# Shaping a minibinder against TusB

Target, the gammaproteobacterial sulfurtransferase complex subunit TusB: MLHLIFQSPIETAILERIDSGDVVIFLENAVLRILQNGSISNTLAQQIGDTRFCVLSYDIAVRGIVPNELVKGIEVIDYAELVELTVNNPVIQSWT

Starting binder, 81 residues: SAVVLRRLRNQLRRAKGNKAGAEAVMRQFVRTILRAPQVRVVEDEEAEEAEEEAAEEGGGVVVVTKREQREFLDAILAALQ

Predicted starting complex, target first:
Amino acid sequence: MLHLIFQSPIETAILERIDSGDVVIFLENAVLRILQNGSISNTLAQQIGDTRFCVLSYDIAVRGIVPNELVKGIEVIDYAELVELTVNNPVIQSWT
Amino acid sequence: SAVVLRRLRNQLRRAKGNKAGAEAVMRQFVRTILRAPQVRVVEDEEAEEAEEEAAEEGGGVVVVTKREQREFLDAILAALQ
Repeated sequence: MLHLIFQSPIETAILERIDSGDVVIFLENAVLRILQNGSISNTLAQQIGDTRFCVLSYDIAVRGIVPNELVKGIEVIDYAELVELTVNNPVIQSWT
Repeated sequence: SAVVLRRLRNQLRRAKGNKAGAEAVMRQFVRTILRAPQVRVVEDEEAEEAEEEAAEEGGGVVVVTKREQREFLDAILAALQ
């Protein structure tokens, strides 16, 4: 299953609904919540080994965030990679 | 949604060689298709049944076909050459 997280702040209940083997993409203002030392950084770090976490490069760039400021293990992807993930996951859940 | 995705694909083809223009179209794809609470990617032959199921769920589910998505992806790759 593919989760697209747009909302900010990110509710803990959303993180609890993510299963092992799911893919998660942080988009728009949600990228502000995945910085190191953010409120959910420890929770994300615990899940990195079981879940693929991604962030759209456009959304961090326009907010002045560089990849080394993110929780370690989060993949930076471009728009082509984002669209490819939407092709490969038949169910897409968006959290707005 | 098929109409919207086809329009976005055509806009993307017209943006060939213009990275900023192509990115603007892809941002519109995110905002108009992917922001739906749920998106289901189906085969062409499944699309009518899936759209009926989405309507019964009271909206908030967008159905797209794998073919539409692949055509959009191809247009992205072509525009970024």

The site on TusB combines a helical face (Y79 to V87), a strand (V91 to S94), and nearby L4, F6, E28 and Y58. The binder meets it with helices 2 and 4, a loop and strand 1.

All structures and binding effects here are calculated, not measured. Each mutant is built on and compared with the baseline, the best design so far. Changes always refer to binder residues.

## 1. L34→I, R35→L

Q: What do these changes at the end of helix 2 do?

A: Predicted affinity falls. L34 touches target L4 and T86; I34 touches V83 and T86 instead. L35 keeps target F6 but cannot form arginine's salt bridge to E28. The binder shifts, losing backbone hydrogen bonds to target Q93 and S94.

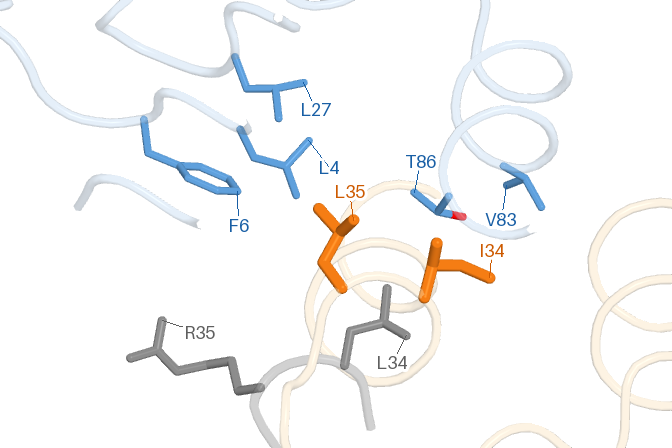
L34→I and R35→L near target L4, F6, V83 and T86, with the old binder overlaid on the new pose (old side chains gray, new orange, target blue). Here and below, any dashes link polar atoms that lie close in one sampled model; the text follows the consensus of the predictions, so the two can differ.

## 2. F29→L, R31→L

Q: How do two leucines in helix 2 fare?

A: The mutant ranks far lower and cannot be placed reliably. F29 rests on target V83, while R31 only grazes target E28, so lost aromatic packing is one possible cause.

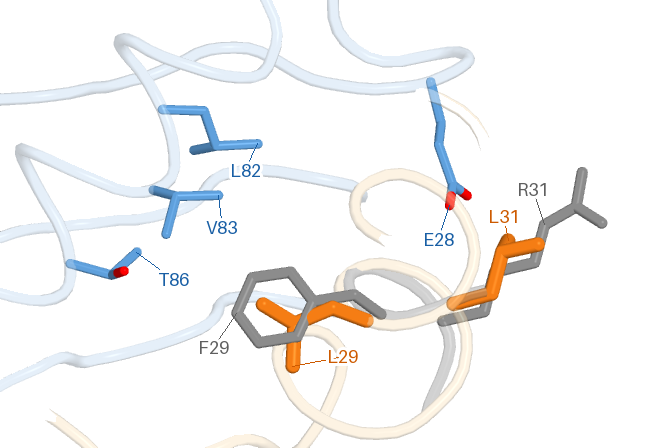
F29→L and R31→L near target E28 and V83.

## 3. P37→Y, E43→R

Q: What follows from changing the loops flanking strand 1?

A: Predicted affinity decreases. P37's backbone hydrogen-bonds to target Q93 and S94, and E43 has no lasting partner. Proline may help shape its loop, but the mutant's placement is too uncertain to tell.

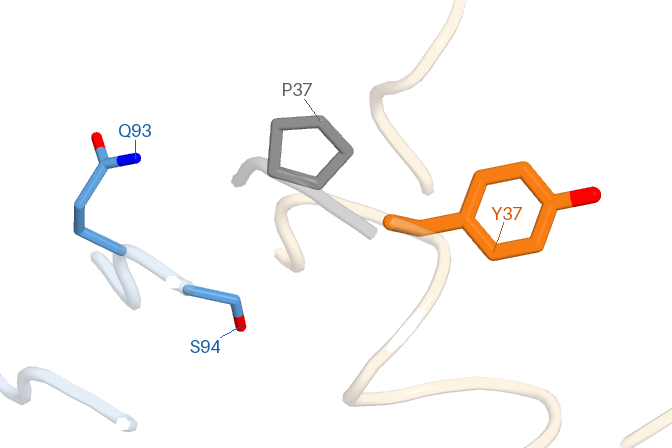
P37→Y overlaid on the earlier pose, beside target Q93 and S94.

## 4. L34→T, Q38→F

Q: What about threonine in helix 2 and phenylalanine in strand 1?

A: The pair is strongly disfavored by the calculation, and no dependable complex emerges. Q38 only brushes target I92 and Q93. Small, polar threonine probably cannot replace leucine against target L4 and T86.

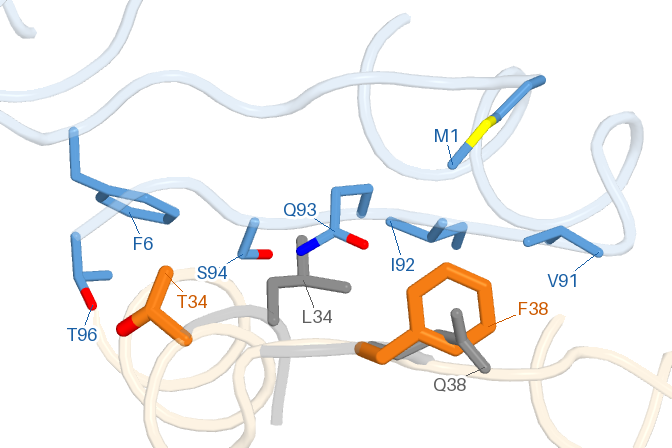
L34→T and Q38→F overlaid on the earlier pose, near target I92, Q93 and S94.

## 5. R35→F, L73→K

Q: Suppose helix 2 loses a charge and helix 4 gains one?

A: Predicted affinity falls sharply, leaving the new contacts uncertain. Phenylalanine cannot form a salt bridge with target E28, and lysine puts a charge where leucine covers target V83. Either could be costly.

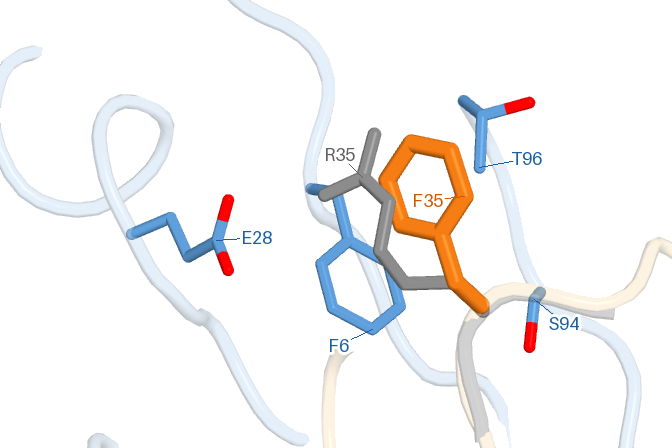
R35→F near target F6 and E28.

## 6. L34→F, P37→I

Q: How does extra bulk fare where helix 2 meets the loop?

A: It ranks far lower, without a trustworthy binding mode. The ring may crowd leucine's place by target L4, and losing proline may loosen the backbone that meets target S94.

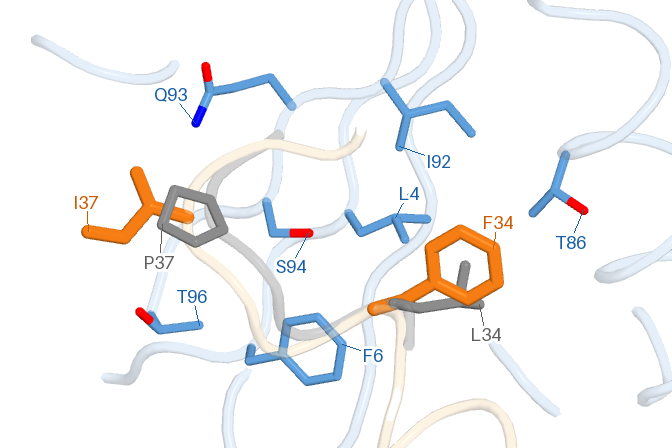
L34→F and P37→I near target L4, T86 and S94.

## 7. R27→Y, R35→E

Q: What if two helix 2 arginines are replaced?

A: Predicted affinity decreases greatly. In the baseline, R27 hydrogen-bonds to target Y58 and R35 pairs with target E28. The new geometry is unresolved, but E35 would plausibly repel that acidic partner.

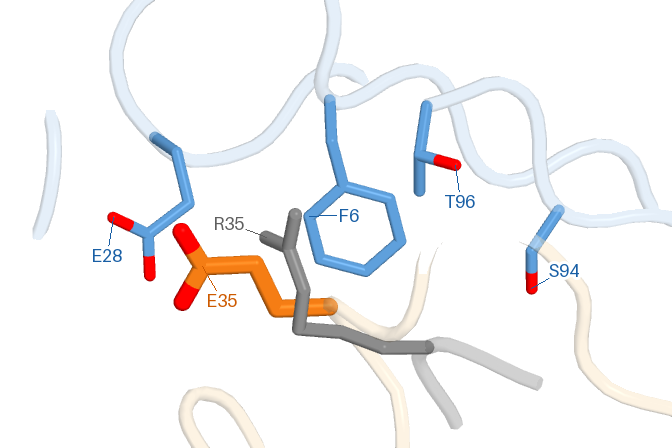
R35→E beside target F6 and E28.

## 8. R27→S, P37→S

Q: What do serines in helix 2 and the following loop do?

A: The mutant ranks lower. S37 keeps the backbone bonds to target Q93 and S94. S27, however, loses target Y58 and scarcely reaches Y79, while binder V30 leaves target L82. Reduced helix packing seems the likelier cause.

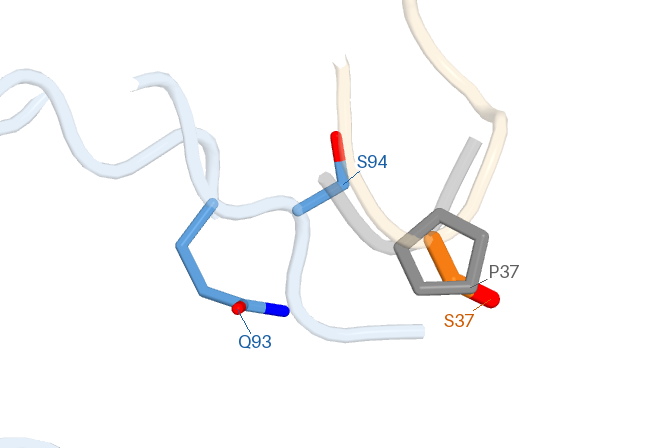
P37→S beside target Q93 and S94.

## 9. R27→I, R35→N

Q: Can isoleucine and asparagine stand in for those helix 2 arginines?

A: They are strongly disfavored by the calculation, which finds no convincing arrangement. Isoleucine's side chain cannot hydrogen-bond to target Y58, and asparagine offers target E28 no charge; both losses may matter.

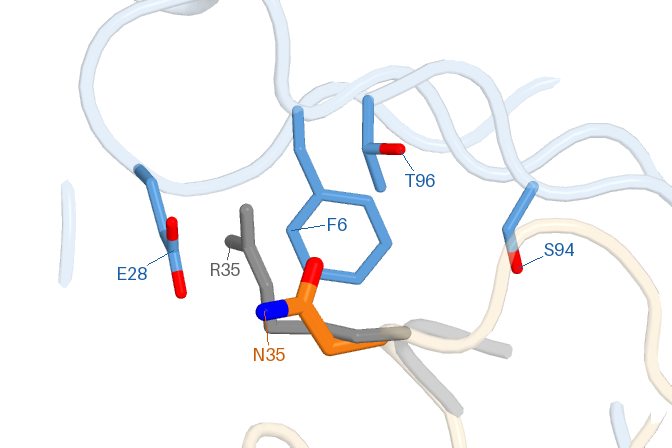
R35→N near target F6 and E28.

## 10. F29→W, V30→I

Q: What happens when two hydrophobic residues in helix 2 grow?

A: Predicted affinity rises, and this mutant replaces the start as the baseline. W29 extends from target V83 to L82 and T86, while I30 adds target Y79 to F6 and L82. Binder Q38 gains a hydrogen bond to target Q93, though R27 loses its bond to target Y58. Fuller coverage of the helical face probably explains the gain.

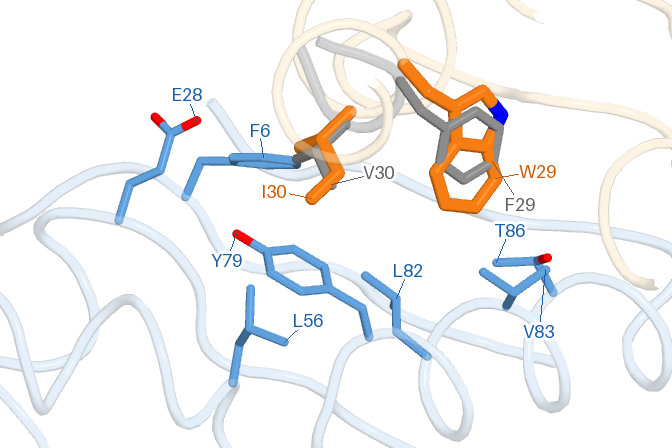
F29→W and V30→I near target F6, Y79, L82, V83 and T86.

## 11. E23→L, I76→Y

Q: How do leucine in helix 2 and tyrosine in helix 4 fare?

A: The mutant ranks far higher and becomes the baseline. L23 touches target Y79, as E23 does. Y76 exchanges isoleucine's contact with target V83 for Y79 and A80, while binder R27 leaves Y79. Packing between the two tyrosine rings may help, though neither change is tested alone.

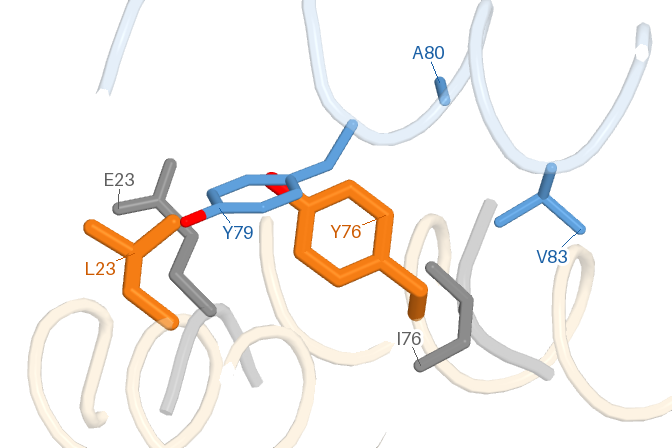
E23→L and I76→Y around target Y79, A80 and V83.

## 12. M26→F, Q38→K

Q: What about a ring in helix 2 and a charge in strand 1?

A: Predicted affinity falls steeply. F26 keeps target Y79 and adds V83, but binder W29, F72 and Y76 lose target T86, V83 and A80, respectively. K38 gives up glutamine's hydrogen bond to target Q93. The rigid ring may displace neighbors that flexible methionine accommodates.

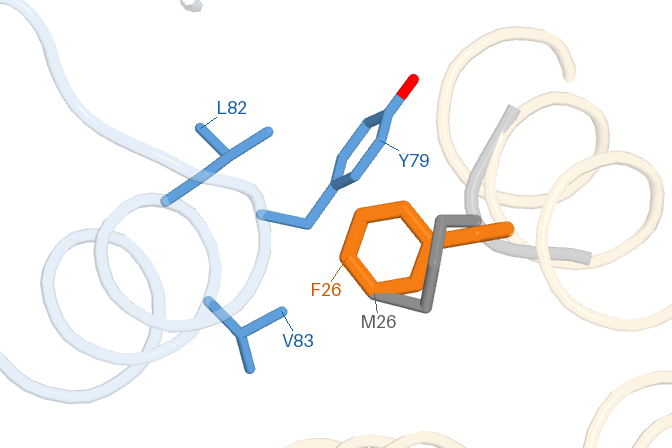
M26→F near target Y79, L82 and V83.

## 13. L34→Y, A36→S

Q: What do hydroxyl-bearing residues do at the junction of helix 2 and the loop?

A: They are heavily disfavored by the calculation. Y34 gains target I92 and a hydrogen bond to T86 but loses L82; S36 keeps the backbone bond to target S94. Despite gains elsewhere, including a salt bridge from R31 to target E28, W29 leaves target L82 and T86, and Q38 loses its bond to target Q93. Tyrosine may be too bulky here.

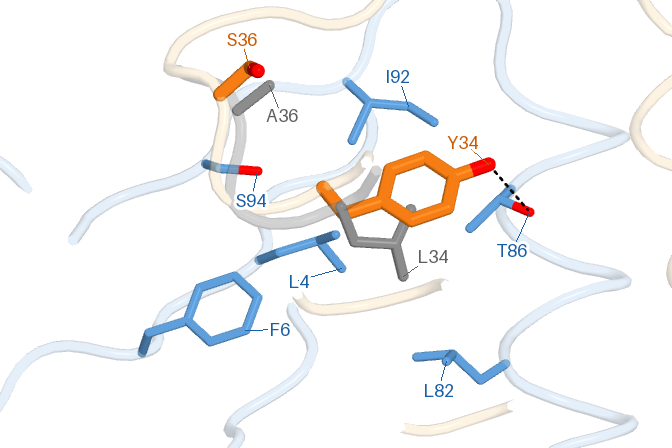
L34→Y and A36→S near target L4, T86, I92 and S94.

## 14. Q38→K, L77→N

Q: How does the strand 1 lysine fare alongside asparagine in helix 4?

A: The ranking is about the same, so the baseline stays. K38 again loses the bond to target Q93 and only skims V91. Either residue at 77 hardly reaches target A80. This suggests M26→F is the main problem in mutant 12.

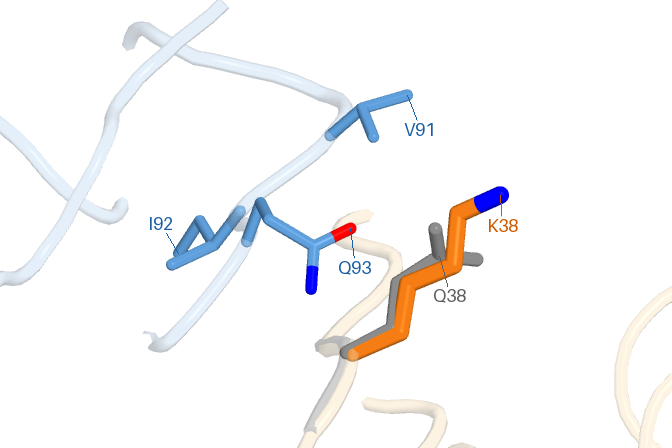
Q38→K beside target V91, I92 and Q93.

## 15. L23→E, Q69→L

Q: What if helix 2 regains its glutamate and helix 4 takes a leucine?

A: Predicted affinity increases, and both changes enter the baseline. L69 trades glutamine's hydrogen bond to target T86 for packing against T86 and V87, whose methyl groups plausibly suit leucine. E23 still touches target Y79. Binder R27 now packs against and hydrogen-bonds to that tyrosine, and K66 reaches target V87. Since L23 appears dispensable, Y76 is the likelier contributor in mutant 11.

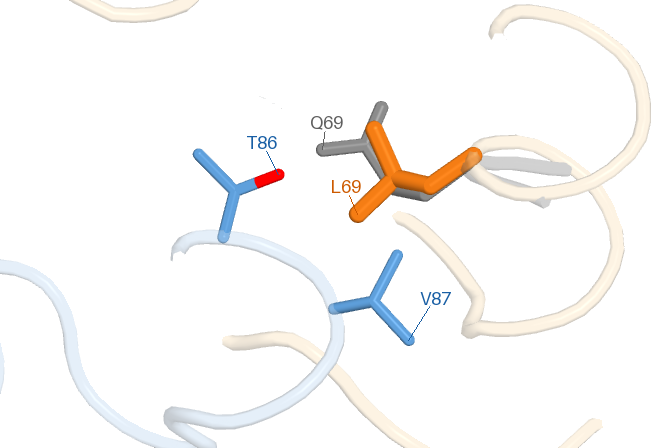
Q69→L beside target T86 and V87.

## 16. W29→F, A36→S

Q: What does restoring phenylalanine in helix 2 do, with serine in the loop?

A: Predicted affinity holds roughly steady, and the baseline is kept. F29 loses target L82 and T86 and only grazes V83, while binder K66 leaves target V87. S36 preserves the backbone bond to target S94. The contacts do not explain why less packing costs so little. Serine's apparent tolerance points to L34→Y in mutant 13.

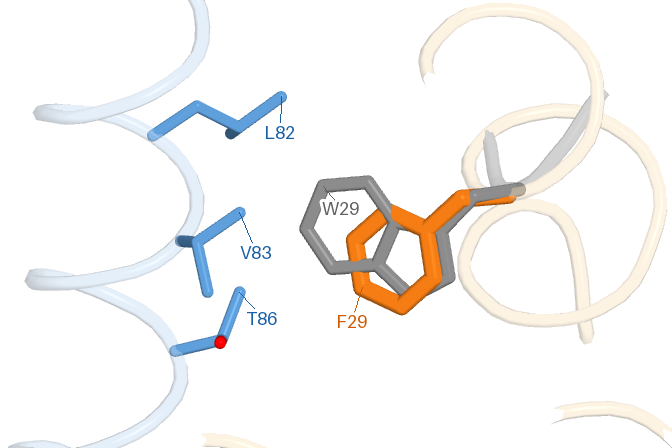
W29→F near target L82, V83 and T86.

## 17. W29→F, R31→K

Q: And if that phenylalanine comes with lysine in helix 2?

A: The mutant ranks about level, and neither change is kept. The same packing is lost, and neither residue at 31 holds a target contact. Tryptophan seems optional here, hinting that V30→I matters more in mutant 10.

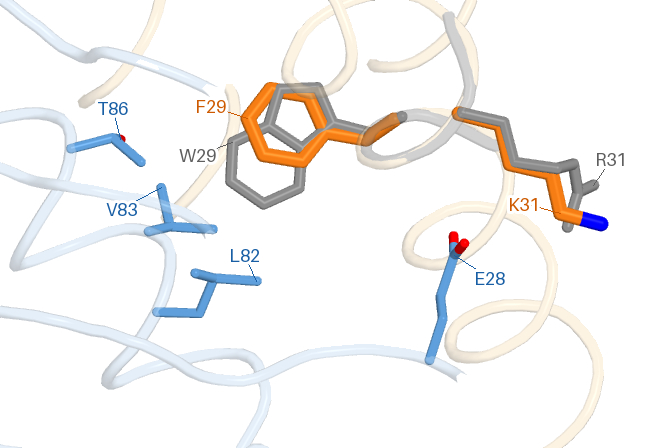
W29→F and R31→K near target E28, L82, V83 and T86.

## What TusB wants from a binder

The best design is mutant 15, which carries F29→W, V30→I, Q69→L and I76→Y and ranks far higher than the start.

Final sequence: SAVVLRRLRNQLRRAKGNKAGAEAVMRQWIRTILRAPQVRVVEDEEAEEAEEEAAEEGGGVVVVTKRELREFLDAYLAALQ

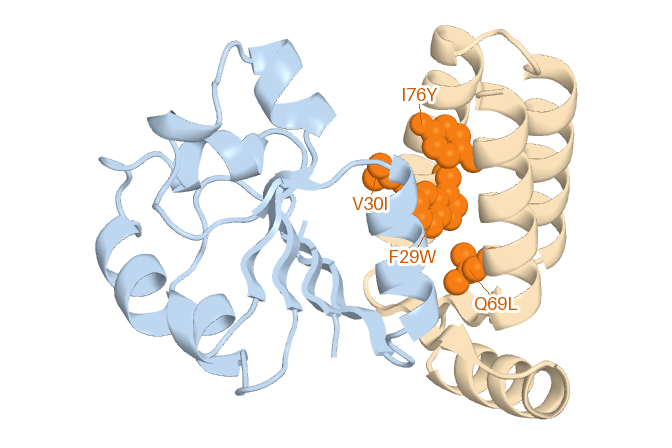
The final complex, with TusB pale blue, the binder pale orange and side chains that differ from the start as orange spheres.

The predictions favor hydrophobic coverage of TusB's helical face: I30 against target F6, Y79 and L82, L69 against T86 and V87, and aromatic Y76 against Y79 and A80. Binder F72 and L73 cover target V83, and position 29 accepts tryptophan or phenylalanine.

They also favor keeping leucine at 34, flexible methionine at 26, and arginines at 27 and 35, which reach the target's tyrosines and E28, respectively. Backbone hydrogen bonds from binder A36, P37, V39 and V41 run along target P90 to S94. Binder positions 23, 31, 36, 38 and 77 appear to allow some side-chain variation.

Designs with aromatic rings at 26 or 34, β-branched residues at 34, or replacements for R27, R35 or P37 all rank lower, as do those with L29 or K73. Because the changes come in pairs, each single-position preference remains an inference.